Shaping a Minibinder Against S100 Beta

The binder covers a largely hydrophobic, mostly helical surface on its target, where leucine, valine, methionine and phenylalanine side chains lie alongside several polar and charged ones. The target is S100 calcium binding protein beta from the fish group Percomorphaceae.

Target sequence: MTDLETSIATIISVFQKYSEREGDKHKLKKSELKDLLHDELPDLMAHVKDQSALDNLMEGLDADGDSECNFQEFMTFISVVTVCCHEFFEHEEE

Starting binder sequence: QELFLMIILGALIIVFGPESEEENRRIFNRLVDKYVDSERIARRARRRFRRAQRFVRRLRRAQ

In silico complex, binder last:
Amino acid sequence: MTDLETSIATIISVFQKYSEREGDKHKLKKSELKDLLHDELPDLMAHVKDQSALDNLMEGLDADGDSECNFQEFMTFISVVTVCCHEFFEHEEE
Amino acid sequence: QELFLMIILGALIIVFGPESEEENRRIFNRLVDKYVDSERIARRARRRFRRAQRFVRRLRRAQ
Repeated sequence: MTDLETSIATIISVFQKYSEREGDKHKLKKSELKDLLHDELPDLMAHVKDQSALDNLMEGLDADGDSECNFQEFMTFISVVTVCCHEFFEHEEE
Repeated sequence: QELFLMIILGALIIVFGPESEEENRRIFNRLVDKYVDSERIARRARRRFRRAQRFVRRLRRAQ
């Protein structure tokens, strides 16, 4: 498998690893997403000085009913983070 | 750094926040005001958030 194919498979596997823990095994709860961010993105999260900002935001986002993340929403989140990080590195390198 | 925090928080707001882009921008701007001291970093963060909103709008339309 190519690096890109491997990367795609890894993203799917990481989502499933956390989504299969509780409740609907095809969706991430807020707690599962928080665990995923902390455990799977440690280098990015190491740049975050105030972890309470993340906790407060997760609690403050309206959890009216189903505050779960499906795979498509997870991919949207990953896309935003990736594009923003890419733009950051691109400008730093120039 | 503060910019990476704003990237993560911004992404969460866009995906999980209210469906109103205007309300999401207000939420994000409040976070920037609370956690970012540098005006240069704050302007970059706000600009990137608006760009991210446009990106997600385009992405959702393609689905």

The binder has 63 residues and three helices. All structures and binding outcomes here are computational predictions, and none comes from an assay.

Each design makes a few replacements in the template, meaning the best design so far, and is compared with it. Positions always belong to the binder, while residues written like F88 belong to the target unless marked otherwise.

What would you expect from F to I at position 4 and R to E at position 25? The phenylalanine in helix 1 rests on L44, H47 and F88, and the arginine in helix 2 has no lasting target contact. Expect roughly unchanged binding, so the template stays. Isoleucine keeps L44 and H47 but loses F88, which suggests that a smaller hydrophobic side chain can serve here.

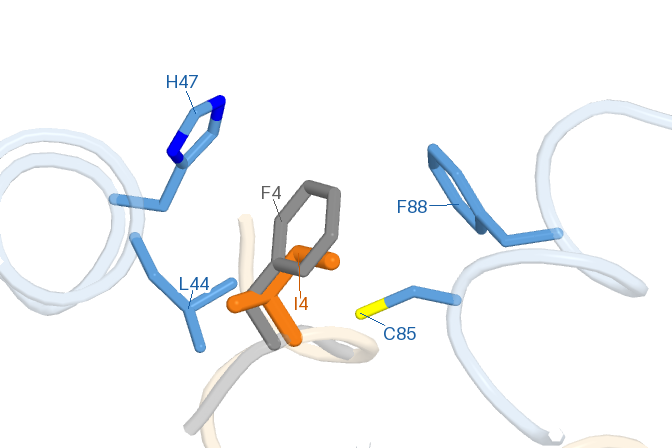
F to I at position 4, with the old side chain gray, the new one orange, and target residues L44, H47, C85 and F88 blue. Only one of the repeated predictions is pictured each time, with dashes for its possible hydrogen bonds; the discussion ignores those that don't recur across predictions.

Is Q to K at position 1, with L to E at position 31, bad news for binding? The glutamine forms a backbone hydrogen bond with H47, and the leucine in helix 2 touches L57. No, the predicted news is neutral, and the template is kept. Lysine only grazes H47, while glutamate still meets L57. Binder L9 loses A53 and binder L12 loses L57, apparently at little cost.

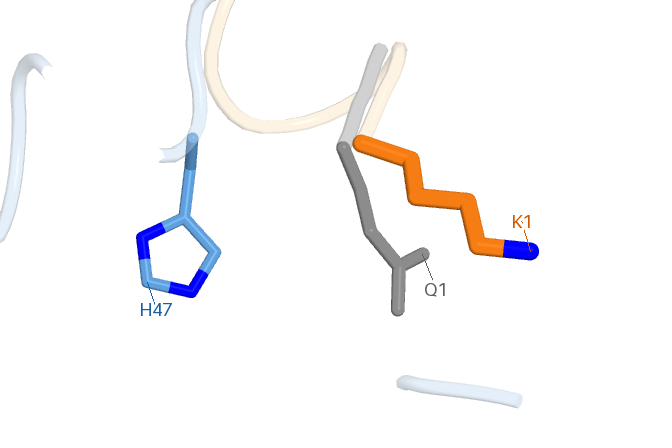
Q to K at position 1, beside target H47.

Do L to F at position 9 and A to M at position 11 push affinity up or down? In helix 1, the leucine lies against A53, L54 and L57, and the alanine against F77 and V80. Far down, by prediction, and neither is kept. No reliable bound arrangement emerges. Both side chains grow, so they may crowd a closely fitted surface.

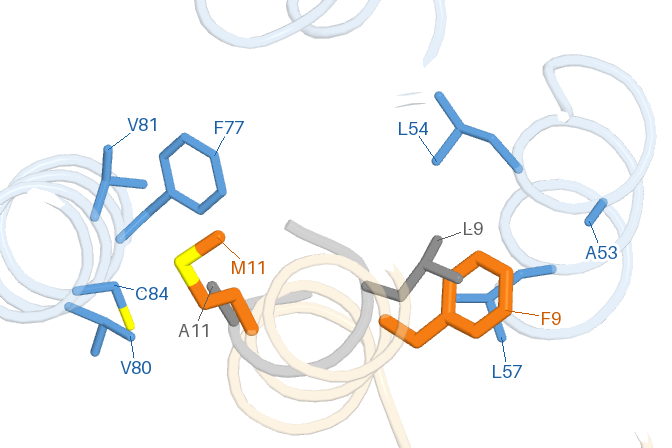
L to F at position 9 and A to M at position 11, with target A53, L54, L57, F77 and V80.

What should follow from L to Y at position 5, F to Y at position 16 and F to A at position 55? In helix 1, position 5 touches V48 and A53, and position 16 touches L33 and C69. Position 55, in helix 3, covers S79 and V83. Expect weaker binding, leaving the template unchanged. The binder's placement becomes uncertain. Burying new hydroxyl groups could be costly, as could losing the ring at position 55.

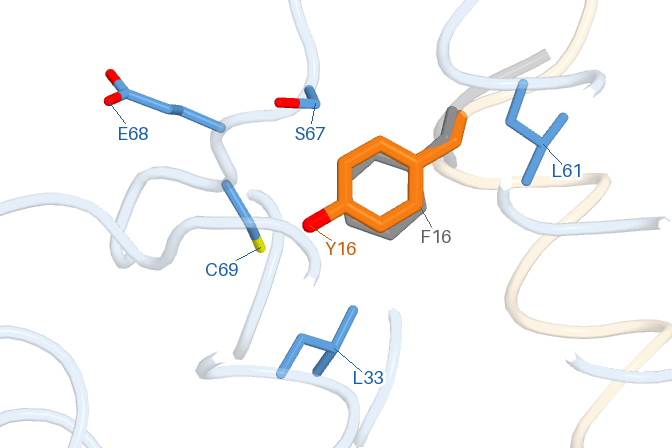
F to Y at position 16, among target L33, L61, S67 and C69.

Does binding suffer with I to E at position 13 and L to V at position 59? The isoleucine in helix 1 contacts L57, and the leucine in helix 3 contacts T76. Yes, predicted binding suffers badly, and the design is dropped. Its contacts cannot be assigned, but a charge beside a target leucine is a plausible cause, and the shorter valine may contribute.

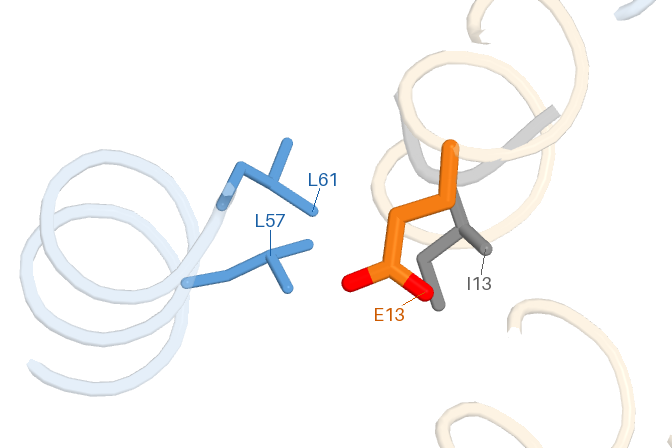
I to E at position 13, laid onto the template's pose near target L57 and L61.

Which way does affinity move with F to A at position 16 and G to K at position 17? The phenylalanine sits against L33 and C69, and the loop glycine just brushes L61. Down, in the model, so the template stands. The binder finds no clear seat. Removing the ring probably leaves a gap, and lysine may resist a turn that glycine makes easily.

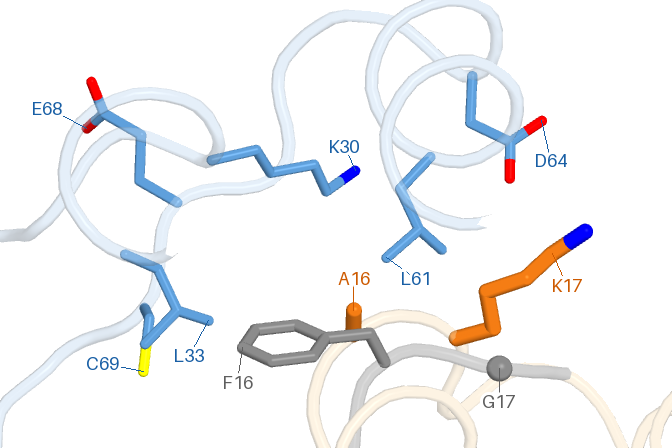
F to A at position 16 and G to K at position 17, with target L33, L61 and C69.

What would you expect from L to K at position 5 and R to E at position 51? The leucine meets V48 and A53, and the arginine in helix 3 forms a salt bridge with E87. Expect weaker binding, and neither replacement goes forward. There is no dependable structure to inspect, but glutamate would likely repel E87, and lysine brings charge to a nonpolar contact.

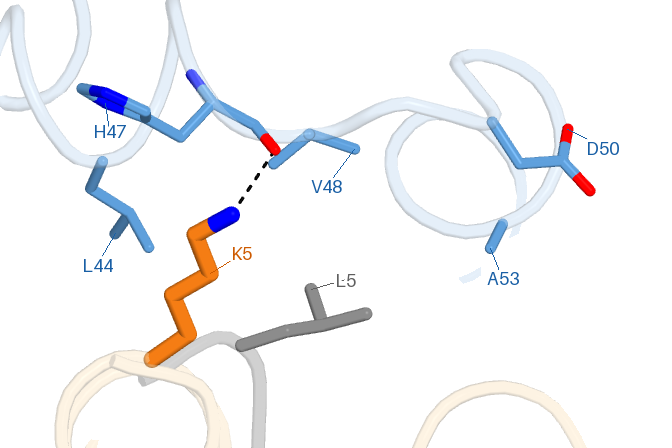
L to K at position 5, near target H47, V48, D50 and A53.

Is it bad news to combine Q to R at position 1, F to Y at position 4 and L to R at position 9? The glutamine bonds to the backbone of H47, the phenylalanine touches L44, H47 and F88, and the leucine touches A53, L54 and L57. Yes, computed binding falls steeply, and the template remains. The binding mode is unresolved. Arginine in the hydrophobic site at position 9 is a natural suspect, though its effect is not isolated.

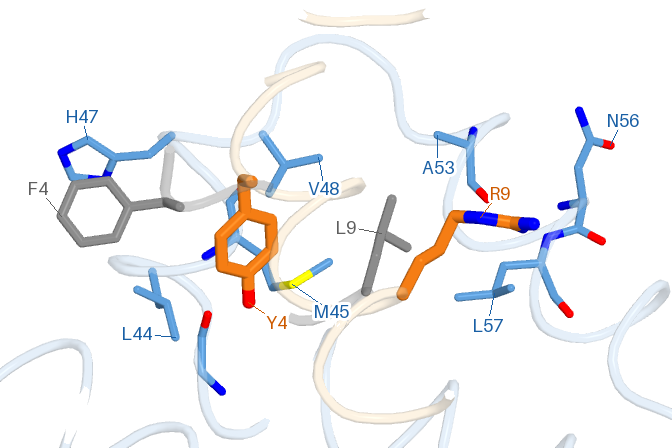
F to Y at position 4 and L to R at position 9, laid onto the template's pose with target L44, H47, A53 and L57.

Would you guess up or down for I to M at position 8, A to I at position 11 and R to H at position 51? The isoleucine in helix 1 touches L44, the alanine faces F77 and V80, and the arginine pairs with E87. Predicted affinity goes down, and the design is set aside. No convincing complex forms. A branched residue may be too bulky at position 11, and mostly neutral histidine is a poor salt bridge partner.

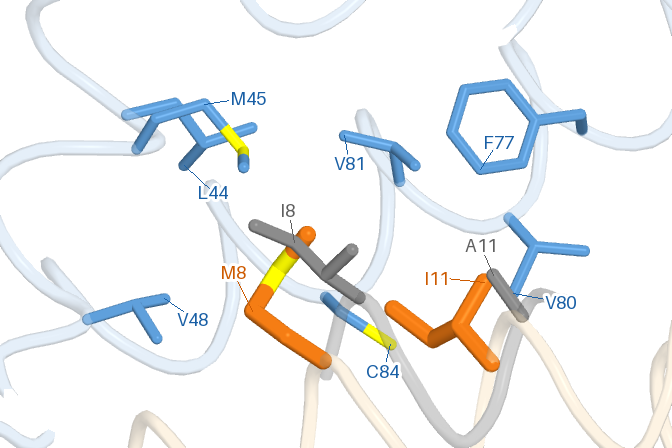
I to M at position 8 and A to I at position 11, with target L44, M45, F77 and V80.

What happens with I to T at position 8 and L to R at position 12? The isoleucine leans on L44, and the leucine, a helical turn along, on L57, M58 and F77. Expect weaker binding, with the template retained. The model cannot place this binder securely. Both replacements make a hydrophobic face more polar, which probably makes it harder to bury.

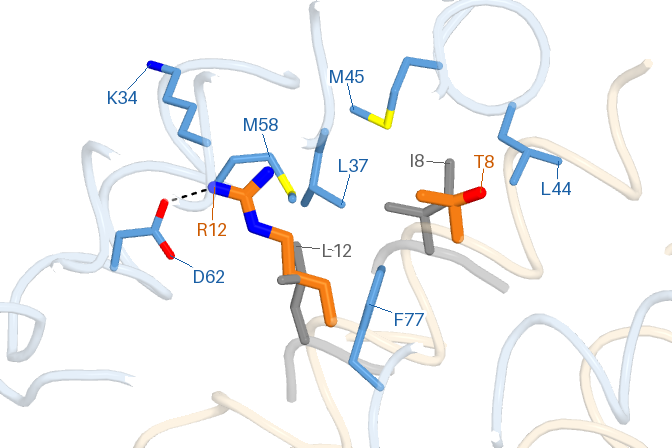
I to T at position 8 and L to R at position 12, with target L37, L44, M58 and F77.

Do A to L at position 11 and L to I at position 12 hurt binding? The alanine contacts F77 and V80, and the leucine contacts L57, M58 and F77. Yes, modelled binding suffers, and both are discarded. The new contacts are uncertain. Since both side chains remain hydrophobic, size and shape seem to matter around F77.

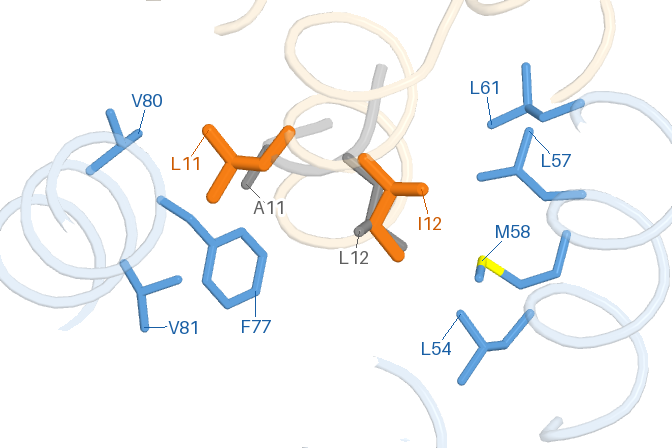
A to L at position 11 and L to I at position 12, with target L57, M58, F77 and V80.

Where does affinity go with L to H at position 5, L to A at position 9 and F to R at position 16? The first leucine touches V48 and A53, the second A53, L54 and L57, and the phenylalanine L33 and C69. Down, the prediction says, so the template holds. No trustworthy pose results, perhaps because hydrophobic packing is stripped from several points along helix 1.

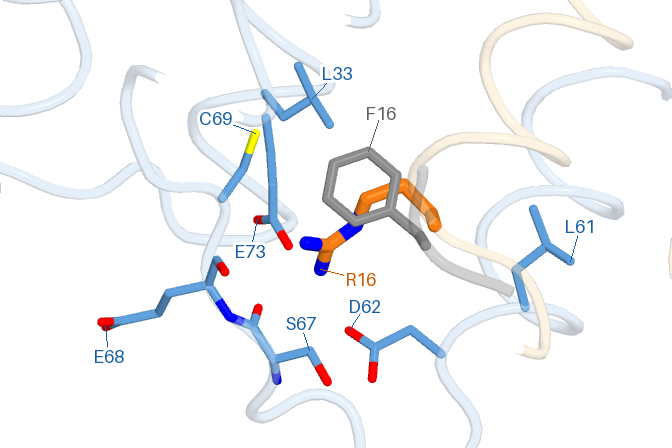
F to R at position 16, among target L33, L61, D62, C69 and E73.

What would you expect from E to P at position 2 and L to M at position 3? At the start of helix 1, the glutamate has no stable target contact and the leucine rests on F88. Expect stronger binding, and this design becomes the template. Methionine also rests on F88 and proline gains no partner, so the contacts do not explain the gain. Proline may suit the helix's first turn, or flexible methionine may fit the ring better.

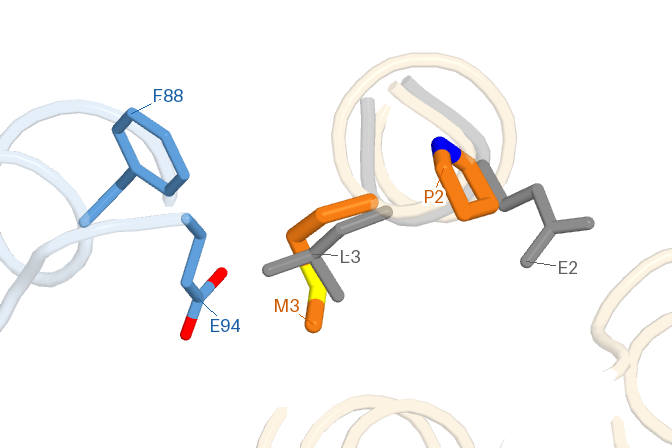
E to P at position 2 and L to M at position 3, with target F88 and E94.

Is L to M at position 9, with R to Q at position 48, bad news? The leucine touches A53, L54 and L57, and in this template the arginine in helix 3 lies against F88. No, it is good news: predicted binding rises, and both enter the template. Glutamine nestles against C84 and hydrogen bonds to its backbone and to E87. Methionine keeps A53 and L57 but loses L54, while binder F16 gains S67. The hydrogen bonds are a plausible reason, though neither replacement is tested alone.

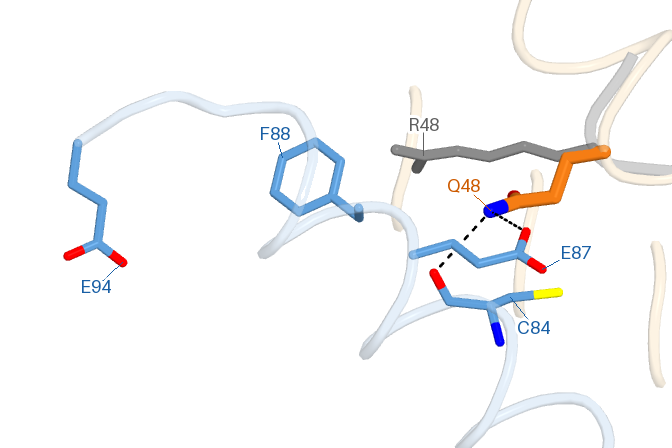
R to Q at position 48, with target C84, E87 and F88.

Do A to I at position 11 and F to N at position 16 raise or lower affinity? The alanine faces F77 and V80, and the phenylalanine now reaches L33, L61, S67 and C69. They lower predicted affinity sharply and are not kept. The bound arrangement is again unclear. Crowding at position 11 and a lost aromatic anchor at position 16 would both fit the earlier designs.

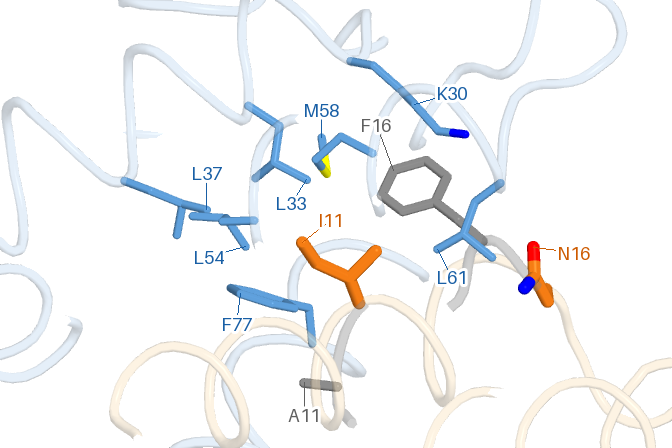
A to I at position 11 and F to N at position 16, laid onto the template's pose with target L33, L61 and F77.

What should come of L to V at position 5 and A to N at position 52? The leucine touches V48, and the alanine in helix 3 lightly brushes V80 and C84. Expect weaker binding, so the template stays. Valine contacts H47 and V48, and asparagine presses on V80. Binder I8, M9 and L12 gain M45, L54 and L37 respectively, but binder F4 loses L44 and binder I7 loses V81 and C85. A larger, polar group against V80 may unsettle the packing.

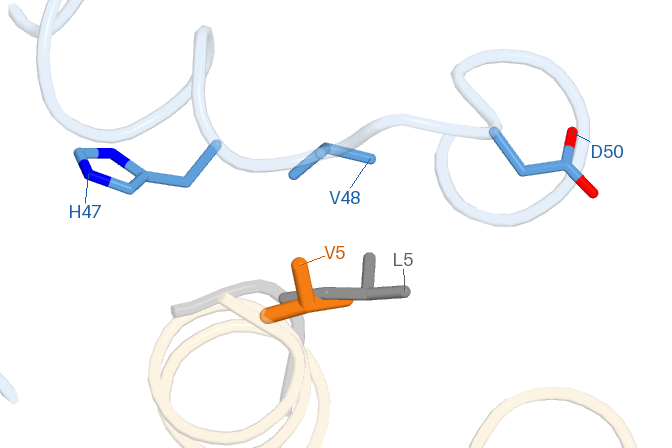
L to V at position 5, with target H47, V48 and D50.

Is binding harmed by Q to T at position 1 and A to E at position 52? The glutamine now only skims H47, K49 and F88, as the alanine does V80 and C84. Yes, predicted binding drops a long way, and the design is rejected. Threonine holds no steady contact, glutamate lies against V80 and C84, and the binder shifts. Binder I8 gains F77, but binder F4, I7 and F16 lose H47, V81 and S67 respectively. Forcing a charge into a tight nonpolar space is the likely problem.

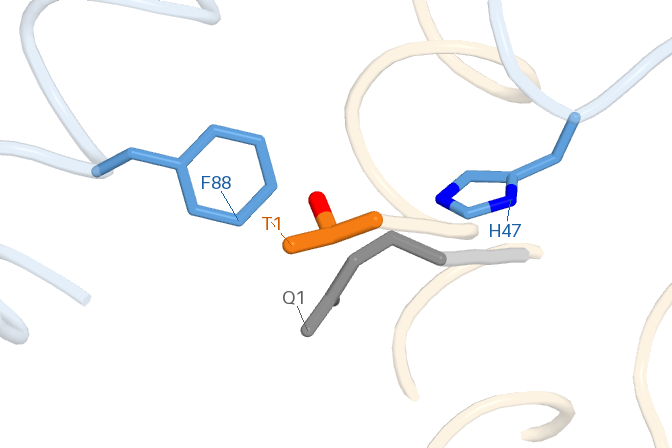
Q to T at position 1, with target H47 and F88.

Does affinity go up or down with M to L at position 9, F to Y at position 55 and A to L at position 62? The methionine touches A53 and L57, the phenylalanine covers S79 and V83, and the alanine in the terminal loop has no regular partner. Up, by prediction, and this becomes the template. Tyrosine keeps the ring's contacts, adds V80 and hydrogen bonds to S79. The restored leucine regains L54, while position 62 stays free. Binder I8 trades L44 for M45, binder F16 trades L61 for F77, binder L12 gains L37 and binder F4 loses H47. The new hydrogen bond and the repacking may both help.

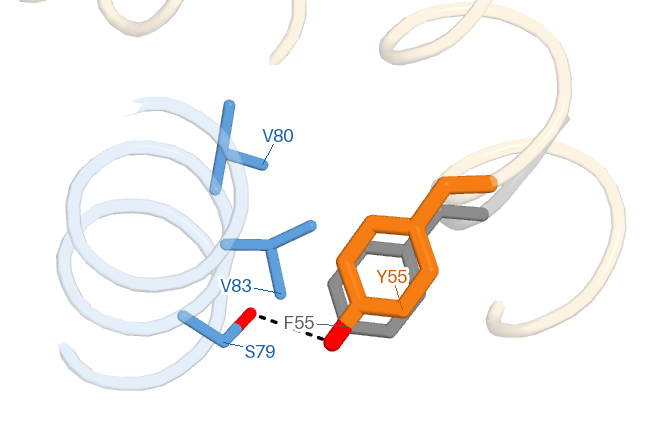
F to Y at position 55, with target S79, V80 and V83.

This last design is the best overall and is predicted to bind far better than the start. It differs by binder P2, M3, Q48, Y55 and L62.

Final binder sequence: QPMFLMIILGALIIVFGPESEEENRRIFNRLVDKYVDSERIARRARRQFRRAQRYVRRLRRLQ

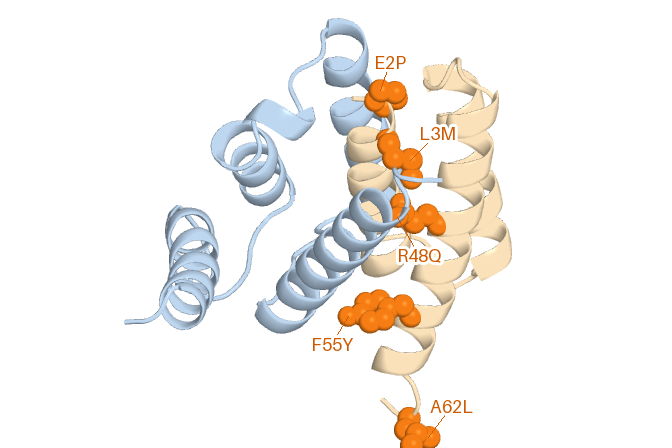
The whole final complex, with the target pale blue, the binder pale orange and side chains that differ from the start as orange spheres.

The predictions favor a binder whose first helix presents a closely fitted hydrophobic face. Binder I7, I8, L9, L12, I13 and V15 supply aliphatic packing, and binder F16 sets a ring against L33, C69 and F77. Positions 3 and 4 put hydrophobic groups against F88, although isoleucine seems tolerable at position 4. Leucine at position 5 and alanine at positions 11 and 52 are the safest choices, since every design replacing them fares worse, albeit always alongside other replacements.

On helix 3, the predictions favor polar groups with specific partners: glutamine at position 48 for the backbone of C84, arginine at position 51 for E87, and tyrosine at position 55 for S79. They argue against putting charged or polar groups in the buried face of helix 1, adding bulk at positions 11 and 52, giving up phenylalanine at position 16, or removing the positive charge opposite E87.